Tuning a nanobody against a DUF2833 domain-containing protein

The surface this nanobody covers on its target, a DUF2833 domain-containing protein, combines helices, strands and connecting loops. Aliphatic and aromatic side chains lie among polar ones, and several of the loop residues are charged.

Target sequence: MRIYKANWLHLYMAALALADSDREEMDRLEAGRDPINVLTASSGDPTVHHISDDSGRVLAVGGHQNGVIWFVHTKHTEALSHIGKRRMLRLLARHLIHIKREAHRARPADQFHFTNVVSVDNQAHIKLLEHLGAVWWGDEVTINGHQFRQFFF

Starting nanobody: QVQLQESGGGLVQPGGSLRLSCAASGRTDSILGMGWFRQAPGKGREFVASIFWPGGRTDYTDSVKGRFTISRDNAKNTMYLQMNNLKPEDTATYYCARFKPTIGLGGEENYDHWGQGTQVTVSS

Predicted complex (target, then binder):
């Protein structure tokens, strides 16, 4: 299990195997979008990385721009053993520490460097964010008729 | 759907100030954040500033830091770009756009519902 910069193919593969919870989140934010188009649109972003298992199956992809951070996981992550899931969390946490250090050098006065929203109904993603050390500030917000929480790193 | 309309452009001398407005109407509850971009003749559209609606996080391109301030007025569903100490190189058409409510944020491909643009000309 390793983390590397993603290319178009990693994003395409992630879209084909996108976990139901993140597919539903995509629709909560804006319905009627094609996951392939949404994810592969990021192929030119140098911040975009993938996590894949030793057989080359894409487990997760994510990136950040202008202080907004995002990531999604695939059905292959759901199929991981408990040990495999813990290893993936460790890789995510180390990568997050790395990008936060880079962002801090660029903006040393900022208390937080990354933010986004997550639906209150996406409990799996909320638990992941809490394990990664997300801070929760502000009121819930309504987007497209759904309730979201804002997280910060 | 969301409609965005820019206003406040004009002709100004170097060192002068302008305030651009971007008024949002329609389904404004779908707005996660907004940004300003600009395009000079013969050049690509470049990022200027952004504001993320929840929490008010702002970001700026380096060439405008300390001179431009992005802000919003929730009561009016309006975003502003206060431009101070304007320079000839700030001459461009300025566009506002909505952050797509999306996974996979990136450059201009992660913005939509672009306004029609407002011209800013900085000249002696």
């Amino acid at each position: 299990m390793r983390i590397y910069k993603a290319n178009w193919l990693h994003l395409y593969m992630a879209a084909l195997a996108l976990a139901d919870s993140d597919r539903e989140e995509m629709d909560r934010l804006e319905a009627g979008r094609d996951p392939i188009n949404v994810l592969t649109a990021s192929s030119g972003d140098p911040t975009v990385h993938h996590i894949s298992d030793d057989s080359g199956r894409v487990l997760a992809v994510g990136g950040h721009q202008n202080g907004v951070i995002w990531f999604v996981h695939t059905k292959h992550t759901e199929a991981l053993s408990h040990i495999g899931k813990r290893r993936m969390l460790r890789l995510l946490a180390r990568h997050l520490i790395h990008i936060k250090r880079e962002a801090h050098r660029a903006r040393p006065a900022d208390q937080f460097h990354f933010t986004n929203v997550v639906s209150v109904d996406n409990q799996a993603h909320i638990k992941l964010l809490e394990h990664l050390g997300a801070v929760w500030w502000g009121d819930e917000v309504t987007i497209n008729g759904h309730q979201f929480r804002q997280f910060f790193f | 759907q969301v409609q965005l309309q820019e206003s406040g452009g004009g002709l100004v001398q170097p060192g002068g100030s302008l305030r651009l407005s971007c008024a949002a109407s329609g389904r404004t509850d779908s707005i996660l954040g907004m940004g300003w971009f600009r395009q000079a003749p013969g050049k690509g559209r470049e990022f200027v500033a952004s504001i993320f609606w929840p929490g008010g996080r702002t970001d700026y391109t380096d060439s405008v830091k300390g001179r431009f301030t992005i802000s919003r007025d929730n009561a009016k569903n309006t975003m502003y770009l206060q431009m101070n100490n304007l320079k000839p190189e700030d001459t461009a058409t300025y566009y506002c756009a909505r952050f797509k409510p999306t996974i996979g944020l990136g450059g201009e491909e992660n913005y939509d519902h672009w306004g029609q643009g407002t011209q800013v000309t900085v000249s002696s």

Numbering runs sequentially along each chain rather than following an antibody scheme. Every structure and binding effect described here is computed, and none is measured.

At the start, the binder's CDR3 loop places I103 against target M26, W70 and V72, while its CDR2 loop meets target residues including N66, R107 and T115. Each design makes swaps in the best design so far and is compared with it. Swaps always name binder residues.

Design 1. Do S50P and L105G leave the nanobody binding better or worse?

Prediction: Far better. In CDR3, L105 rests against target V68, whereas the glycine hydrogen-bonds through its backbone to target S42. Position 50 in CDR2 only grazes target N66 either way. Elsewhere, binder L32 trades contact with target V117 for a backbone hydrogen bond to target Q150. Glycine may let CDR3 settle differently, though the effects of the swaps cannot be separated. Both are kept.

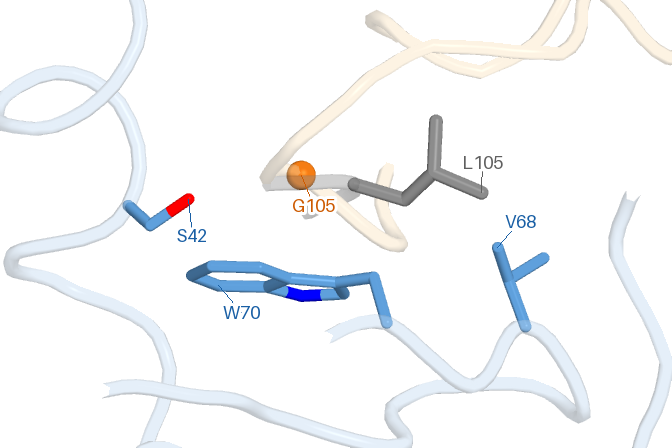
L105G beside target S42, V68 and W70, with the old side chain gray, the new one orange and target residues blue. Dashes in these pictures mark polar contacts in a single prediction; a bond that most other predictions lack is treated as absent in the text.

Design 2. What is the binding verdict on G104Y with G106Y?

Prediction: Unfavorable, with much weaker binding. Binder G104 lies lightly against target S42 and W70, and the backbone of binder G106 hydrogen-bonds to target N66. The variant has no reliable bound structure, so it is only an inference that two large rings crowd this stretch of CDR3 or restrict its bending. Both glycines stay.

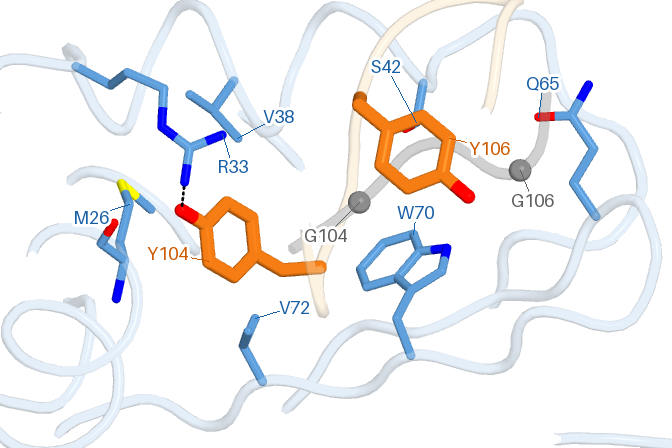
G104Y and G106Y among target residues including V38, S42, Q65 and W70.

Design 3. How would R57P and T58H change engagement with the target?

Prediction: They strengthen it. In CDR2, R57 holds a positive charge near the equally positive target R107. Proline removes that charge and nestles against target G67, H113, F114 and T115. Binder H58 keeps threonine's backbone hydrogen bond to target D110 and adds side-chain bonding and packing there. Reduced repulsion and a closer fit could both contribute. The pair is carried forward.

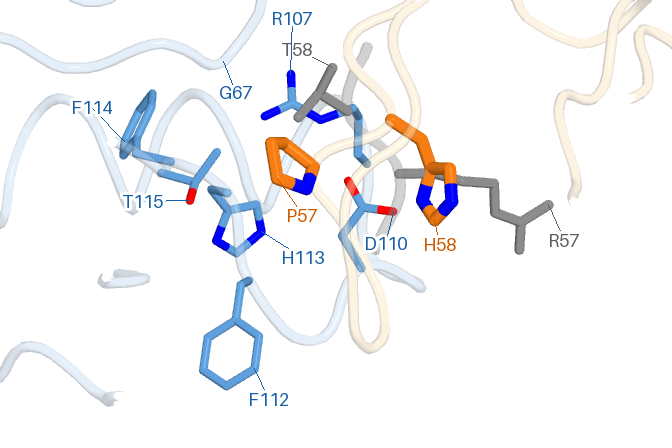
R57P and T58H with target G67, R107, D110 and F112 through T115.

Design 4. Do D59F and P101L damage binding?

Prediction: They do, severely. Binder D59 forms a salt bridge with target R107 and hydrogen-bonds to the target backbone at N66 and G67, none of which a phenylalanine side chain can do. Binder P101 sits against target V117 and I143, and its ring may also brace CDR3. The variant cannot be placed with confidence, so the blame stays unassigned. Neither swap is kept.

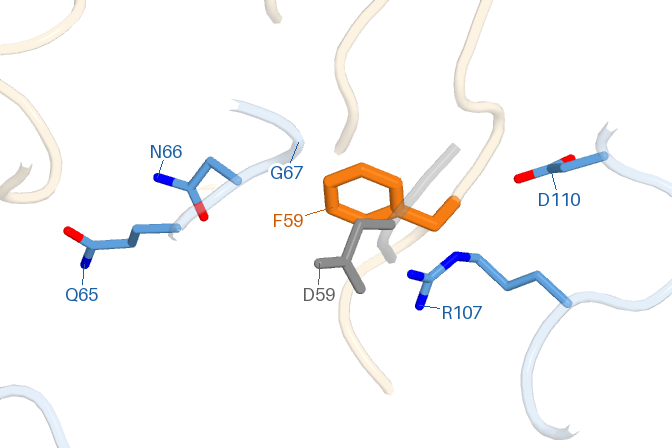
D59F near target Q65, N66, G67, R107 and D110.

Design 5. What effect do P101R and G106Y have on recognition of the target?

Prediction: Recognition suffers greatly. Binder R101 gives up target I143, but reaches target L29 and bonds to the backbone of V117. Binder Y106 lies against target A41, S42, D45 and Q65, without glycine's backbone hydrogen bond to N66. The new contacts apparently fail to make up for the old ones, or for a changed loop shape. The swaps are dropped.

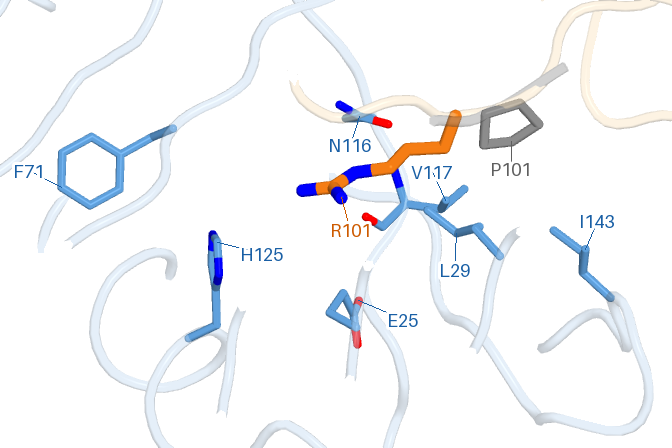
P101R among target residues including L29, N116, V117 and I143.

Design 6. Is binding better or worse with P54G and G105E?

Prediction: Worse. Binder P54 presses against the rings of target W137 and F152, which glycine hardly reaches. Binder E105 retains the backbone bond to target S42 and adds contact with A41, while binder D59 loses its bond to target G67. Lost packing and a looser CDR2 are plausible causes, though the glutamate may also cost something. Neither swap is retained.

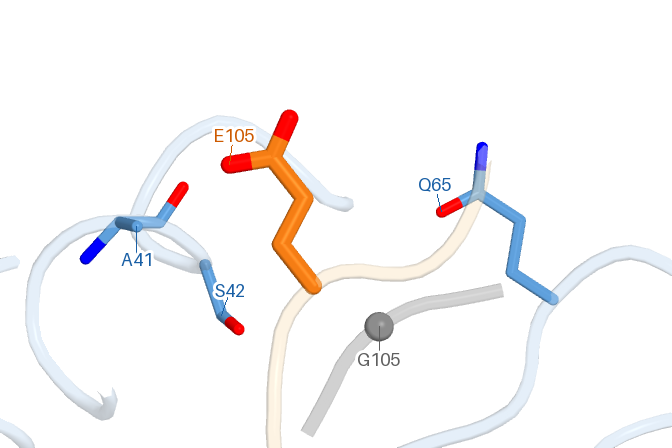
G105E beside target A41, S42 and Q65.

Design 7. What is the verdict on G55M with G107H?

Prediction: Indifferent, with no real change in binding. Methionine exchanges glycine's backbone pairing with target Q111 for packing against F112 and W137. Histidine hydrogen-bonds to target Q65 and N66, which glycine only skims. However, binder P57, H58 and D59 each give up some contact, so gains and losses may cancel. The best design so far is unchanged.

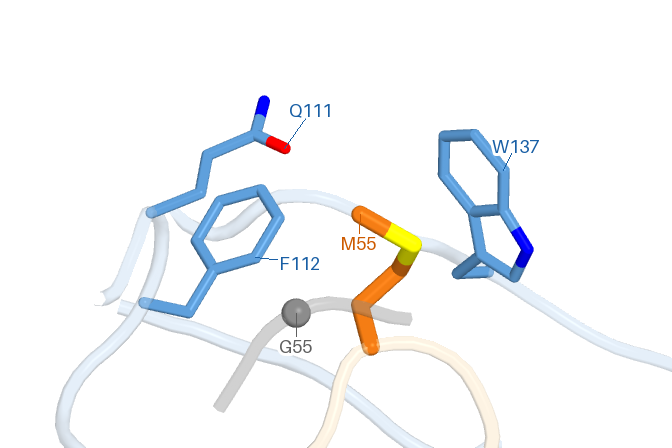
G55M with target Q111, F112 and W137.

Design 8. How would G55N, H58T, P101L and G105L alter engagement?

Prediction: They weaken it sharply. These swaps remove the histidine that bonds to target D110, the proline against target V117 and I143, and glycines whose backbones bond to target Q111 and S42. No dependable bound arrangement emerges to show which change matters most. All four are discarded.

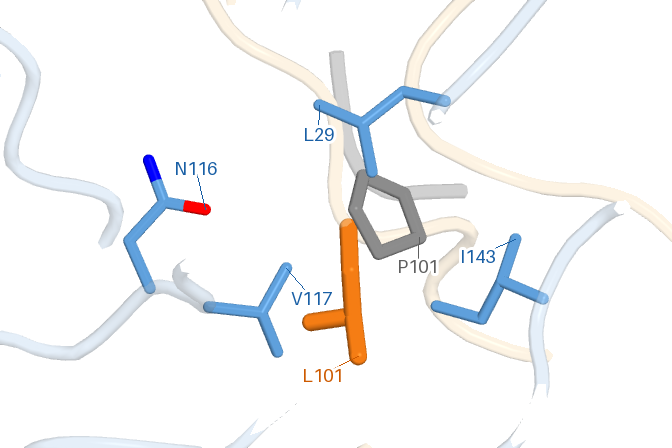
P101L near target L29, N116, V117 and I143.

Design 9. Do F52G and G56E harm binding?

Prediction: They do, and badly. Glycine removes the CDR2 ring that rests on target T115. Binder G56 sits at the edge of target D110, F112 and F152, where glutamate would add bulk and a negative charge near another. Both explanations are tentative because the variant's placement is uncertain. The swaps are left behind.

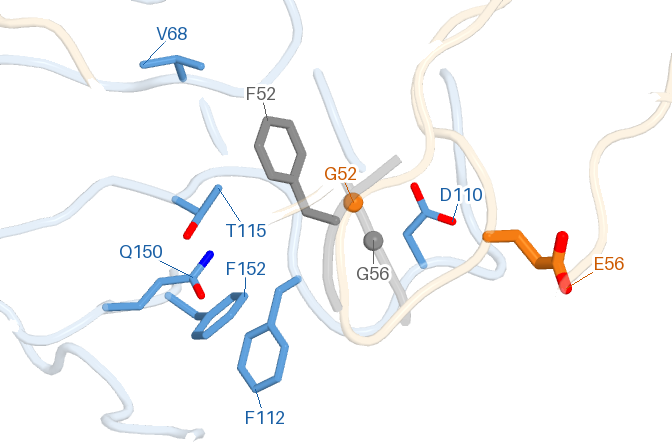
F52G and G56E among target residues including D110, F112, T115 and F152.

Design 10. What happens to recognition with H58M and I103Y?

Prediction: It suffers. Methionine loses histidine's bonds to target D110, instead touching target H113 and bonding through its backbone to R107. Binder I103 fits among the hydrophobic target residues M26, L29, V38 and V72; tyrosine keeps M26 and V72 but exchanges the others for E25. A branched aliphatic side chain may suit that patch better, although the loss at D110 could equally explain the result. Neither swap stays.

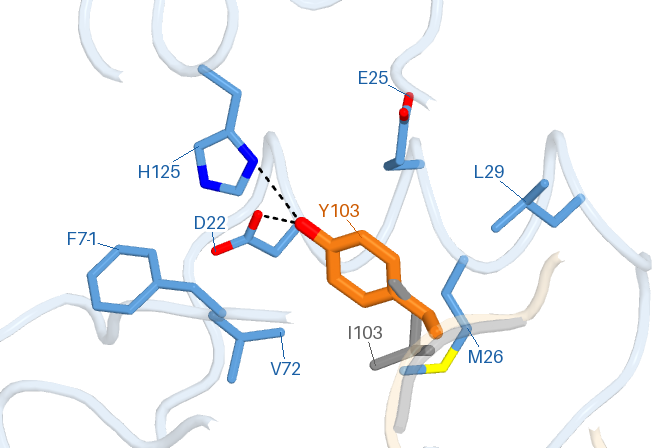
I103Y among target residues including E25, M26, L29 and V72.

Design 11. Do P50S and G104L leave binding better or worse?

Prediction: Better. Serine, the original residue at binder position 50, hydrogen-bonds to the backbone of target N66, which proline only brushes. Leucine packs against target V38 and W70, a hydrophobic surface that glycine leaves largely unused. Binder I103 loses contact with target L29, but the added polar bond, the added packing or both appear to outweigh that. Both swaps are carried forward.

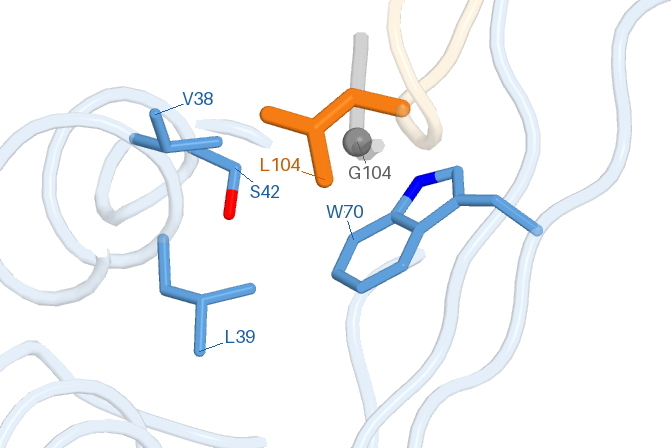
G104L beside target V38, L39, S42 and W70.

Design 12. What is the binding verdict on S50G with P57Y?

Prediction: Strongly unfavorable. Glycine removes the hydroxyl that bonds to the backbone of target N66. Binder P57 is tucked against target G67, H113, F114, T115 and F152, a space that may be too tight for tyrosine. There is no trustworthy model of the new complex to confirm this. Serine and proline remain.

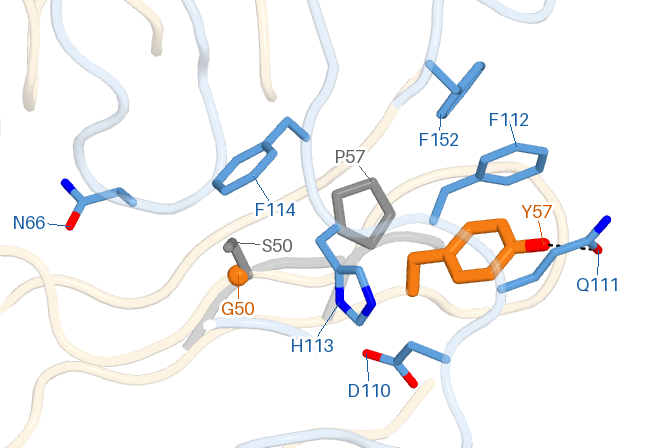
P57Y and S50G among target residues including N66, H113, F114 and F152.

Design 13. How would F52Y and G105W change engagement?

Prediction: They weaken it greatly. Binder F52 now contacts target G67, V68 and T115, where an added hydroxyl may be hard to accommodate. Binder G105 passes close to target Q65, V68 and W70, perhaps leaving little room for tryptophan. With no convincing bound structure, neither swap can be singled out, and both are dropped.

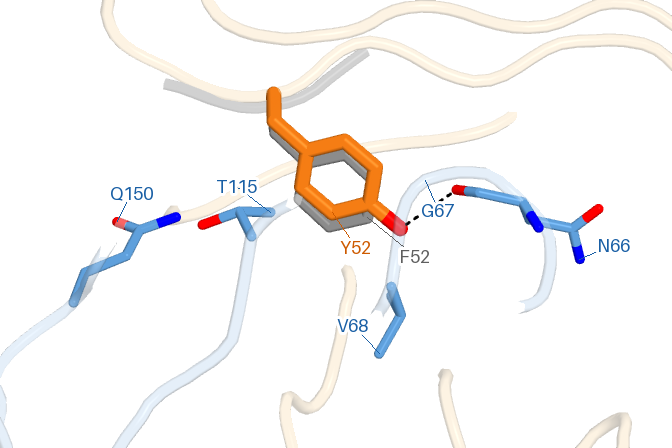
F52Y with target N66, G67, V68, T115 and Q150.

Design 14. Do W53H, G55Y, H58Y and D59N damage binding?

Prediction: They do not; binding improves. All four lie in CDR2. Where binder W53 makes a backbone bond to target Q150, histidine hydrogen-bonds to target W137 and packs against it and F152. Binder Y55 lies along target Q111 and F112, pairing backbone to backbone, where glycine makes little contact. Binder Y58 preserves the packing and backbone bond at target D110.

Binder N59 gives up the salt bridge to target R107 but bonds to the target backbone at N66 and G67, suggesting that a charge is dispensable in this setting. Aromatic packing and backbone bonding probably help, but the credit belongs to the group. All four swaps are kept.

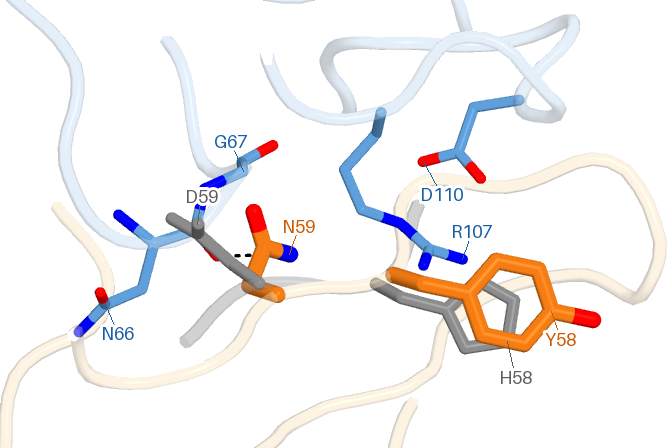
D59N and H58Y near target N66, G67, R107 and D110.

Design 15. How do G105N and G106L affect recognition?

Prediction: It suffers greatly. Asparagine gains packing against target Q65. However, binder G106 bonds through its backbone to target Q65 and N66, and leucine holds no lasting contact in its place. Glycine can adopt backbone angles that other residues resist, which may be what those bonds require. The glycines are retained.

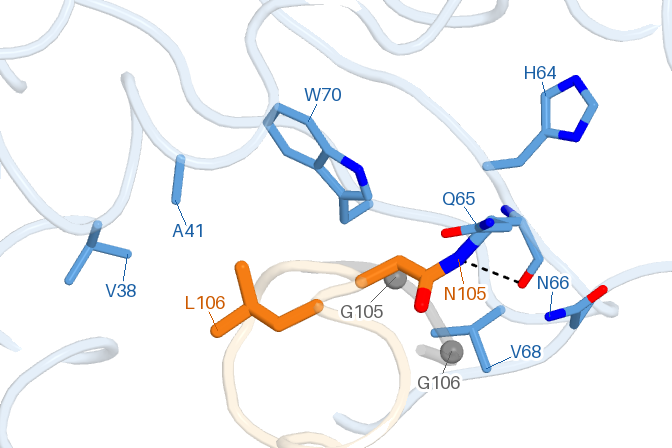
G106L and G105N near target Q65, N66, V68 and W70, with the old binder laid onto the new pose.

Design 16. Is binding better or worse after P57S and L104G?

Prediction: Neither; it looks about equal. Serine replaces much of proline's broad packing with hydrogen bonds to the target backbone at F112 and H113. Glycine surrenders leucine's packing against target V38 and W70, while binder I103 picks up V38. These gains may offset the losses, so neither swap is shown to be neutral alone. The best design so far stands.

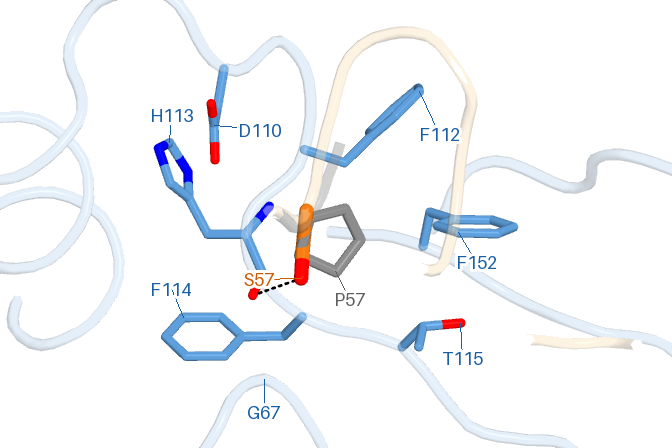
P57S among target residues including G67, F112, H113 and F152.

Design 17. What is the verdict on L32F, G56V, Y58N and G106R?

Prediction: Unfavorable, with far weaker binding. In CDR1, L32 fits against target V141 and Q150, while binder Y58 rests on target D110. The other swaps put side chains on a glycine near target F112 and another bonded to target Q65 and N66. Crowding or backbone strain is plausible, but the new contacts cannot be modelled reliably. None of the swaps is kept.

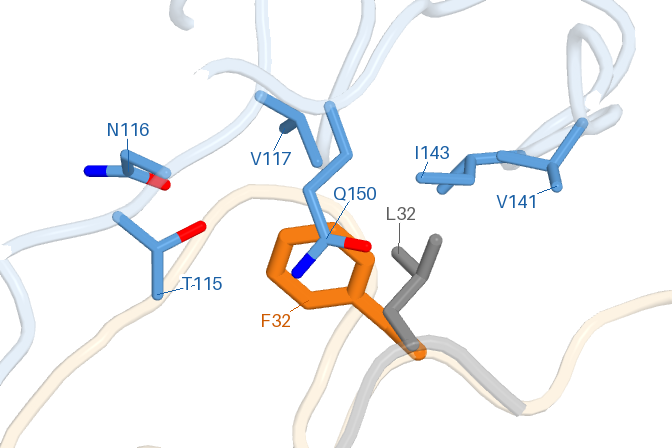
L32F near target V117, V141, I143 and Q150, with the variant laid onto the earlier design's pose.

Design 18. How would L32F, F99L, P101L and L104F change engagement?

Prediction: They weaken it greatly. Binder F32 leaves target V141 for T115, N116 and V117, losing the backbone bond to Q150. Binder L99 scarcely reaches target V68, against which phenylalanine packs, and binder F104 keeps target V38 but loses W70. Binder L101 touches the same residues as proline, so its contacts explain nothing here. Binder Y55 and N59 also lose hydrogen bonds, hinting at a wider shift. The swaps are discarded.

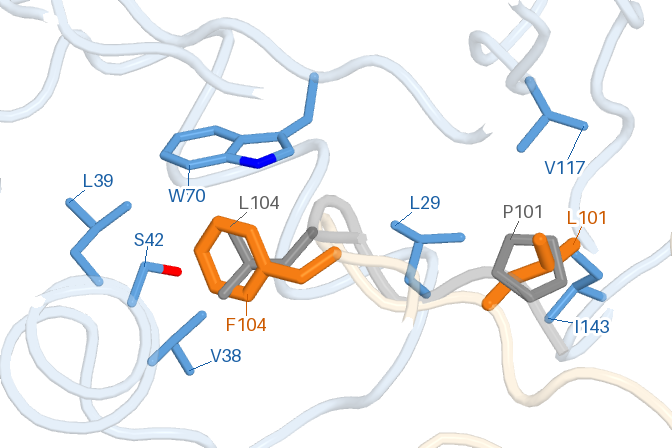
L104F and P101L among target residues including V38, W70, V117 and I143.

The best design overall is design 14, predicted to bind far better than the starting nanobody. It carries W53H, G55Y, R57P, T58Y, D59N, G104L and L105G, with position 50 back at serine.

Final sequence: QVQLQESGGGLVQPGGSLRLSCAASGRTDSILGMGWFRQAPGKGREFVASIFHPYGPYNYTDSVKGRFTISRDNAKNTMYLQMNNLKPEDTATYYCARFKPTILGGGEENYDHWGQGTQVTVSS

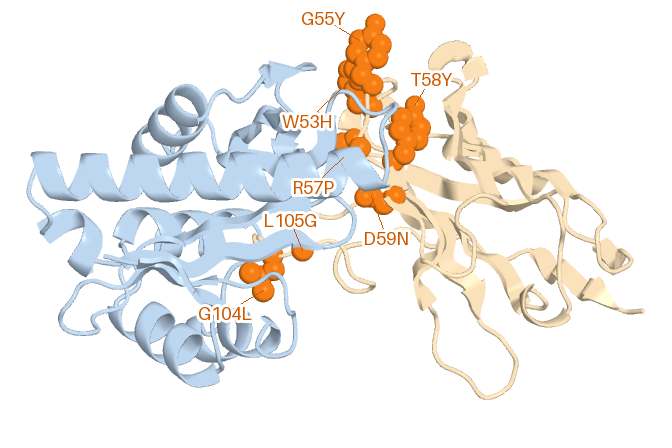
The whole final complex, with the target pale blue, the binder pale orange and side chains that differ from the start as orange spheres.

For this target, the predictions favor a CDR2 that combines close packing with hydrogen bonds to the target backbone. Binder F52 covers target V68 and T115, binder H53 meets target W137 and F152, and binder Y55 and Y58 lie along target D110 to F112. Binder position 57 suits a compact, uncharged residue, proline or possibly serine. Position 59 suits a short hydrogen-bonding side chain, asparagine or aspartate, beside target N66 and G67.

In CDR3, they favor moderately sized hydrophobic side chains followed by glycines. Binder P101 meets target V117 and I143, binder I103 meets target M26 and L29, and binder L104 meets target V38 and W70, though that leucine appears replaceable in some settings. Glycines at binder positions 105 and 106 seem to let the backbone approach target Q65 and N66. Binder L32 and F99 add supporting contacts.

Because the swaps come in groups, the cautions are inferences too. The predictions lean against replacing binder P101, adding side chains at 56, 105 or 106, putting aromatic rings at 57, 59, 103 or 104, and placing a positive charge beside target R107.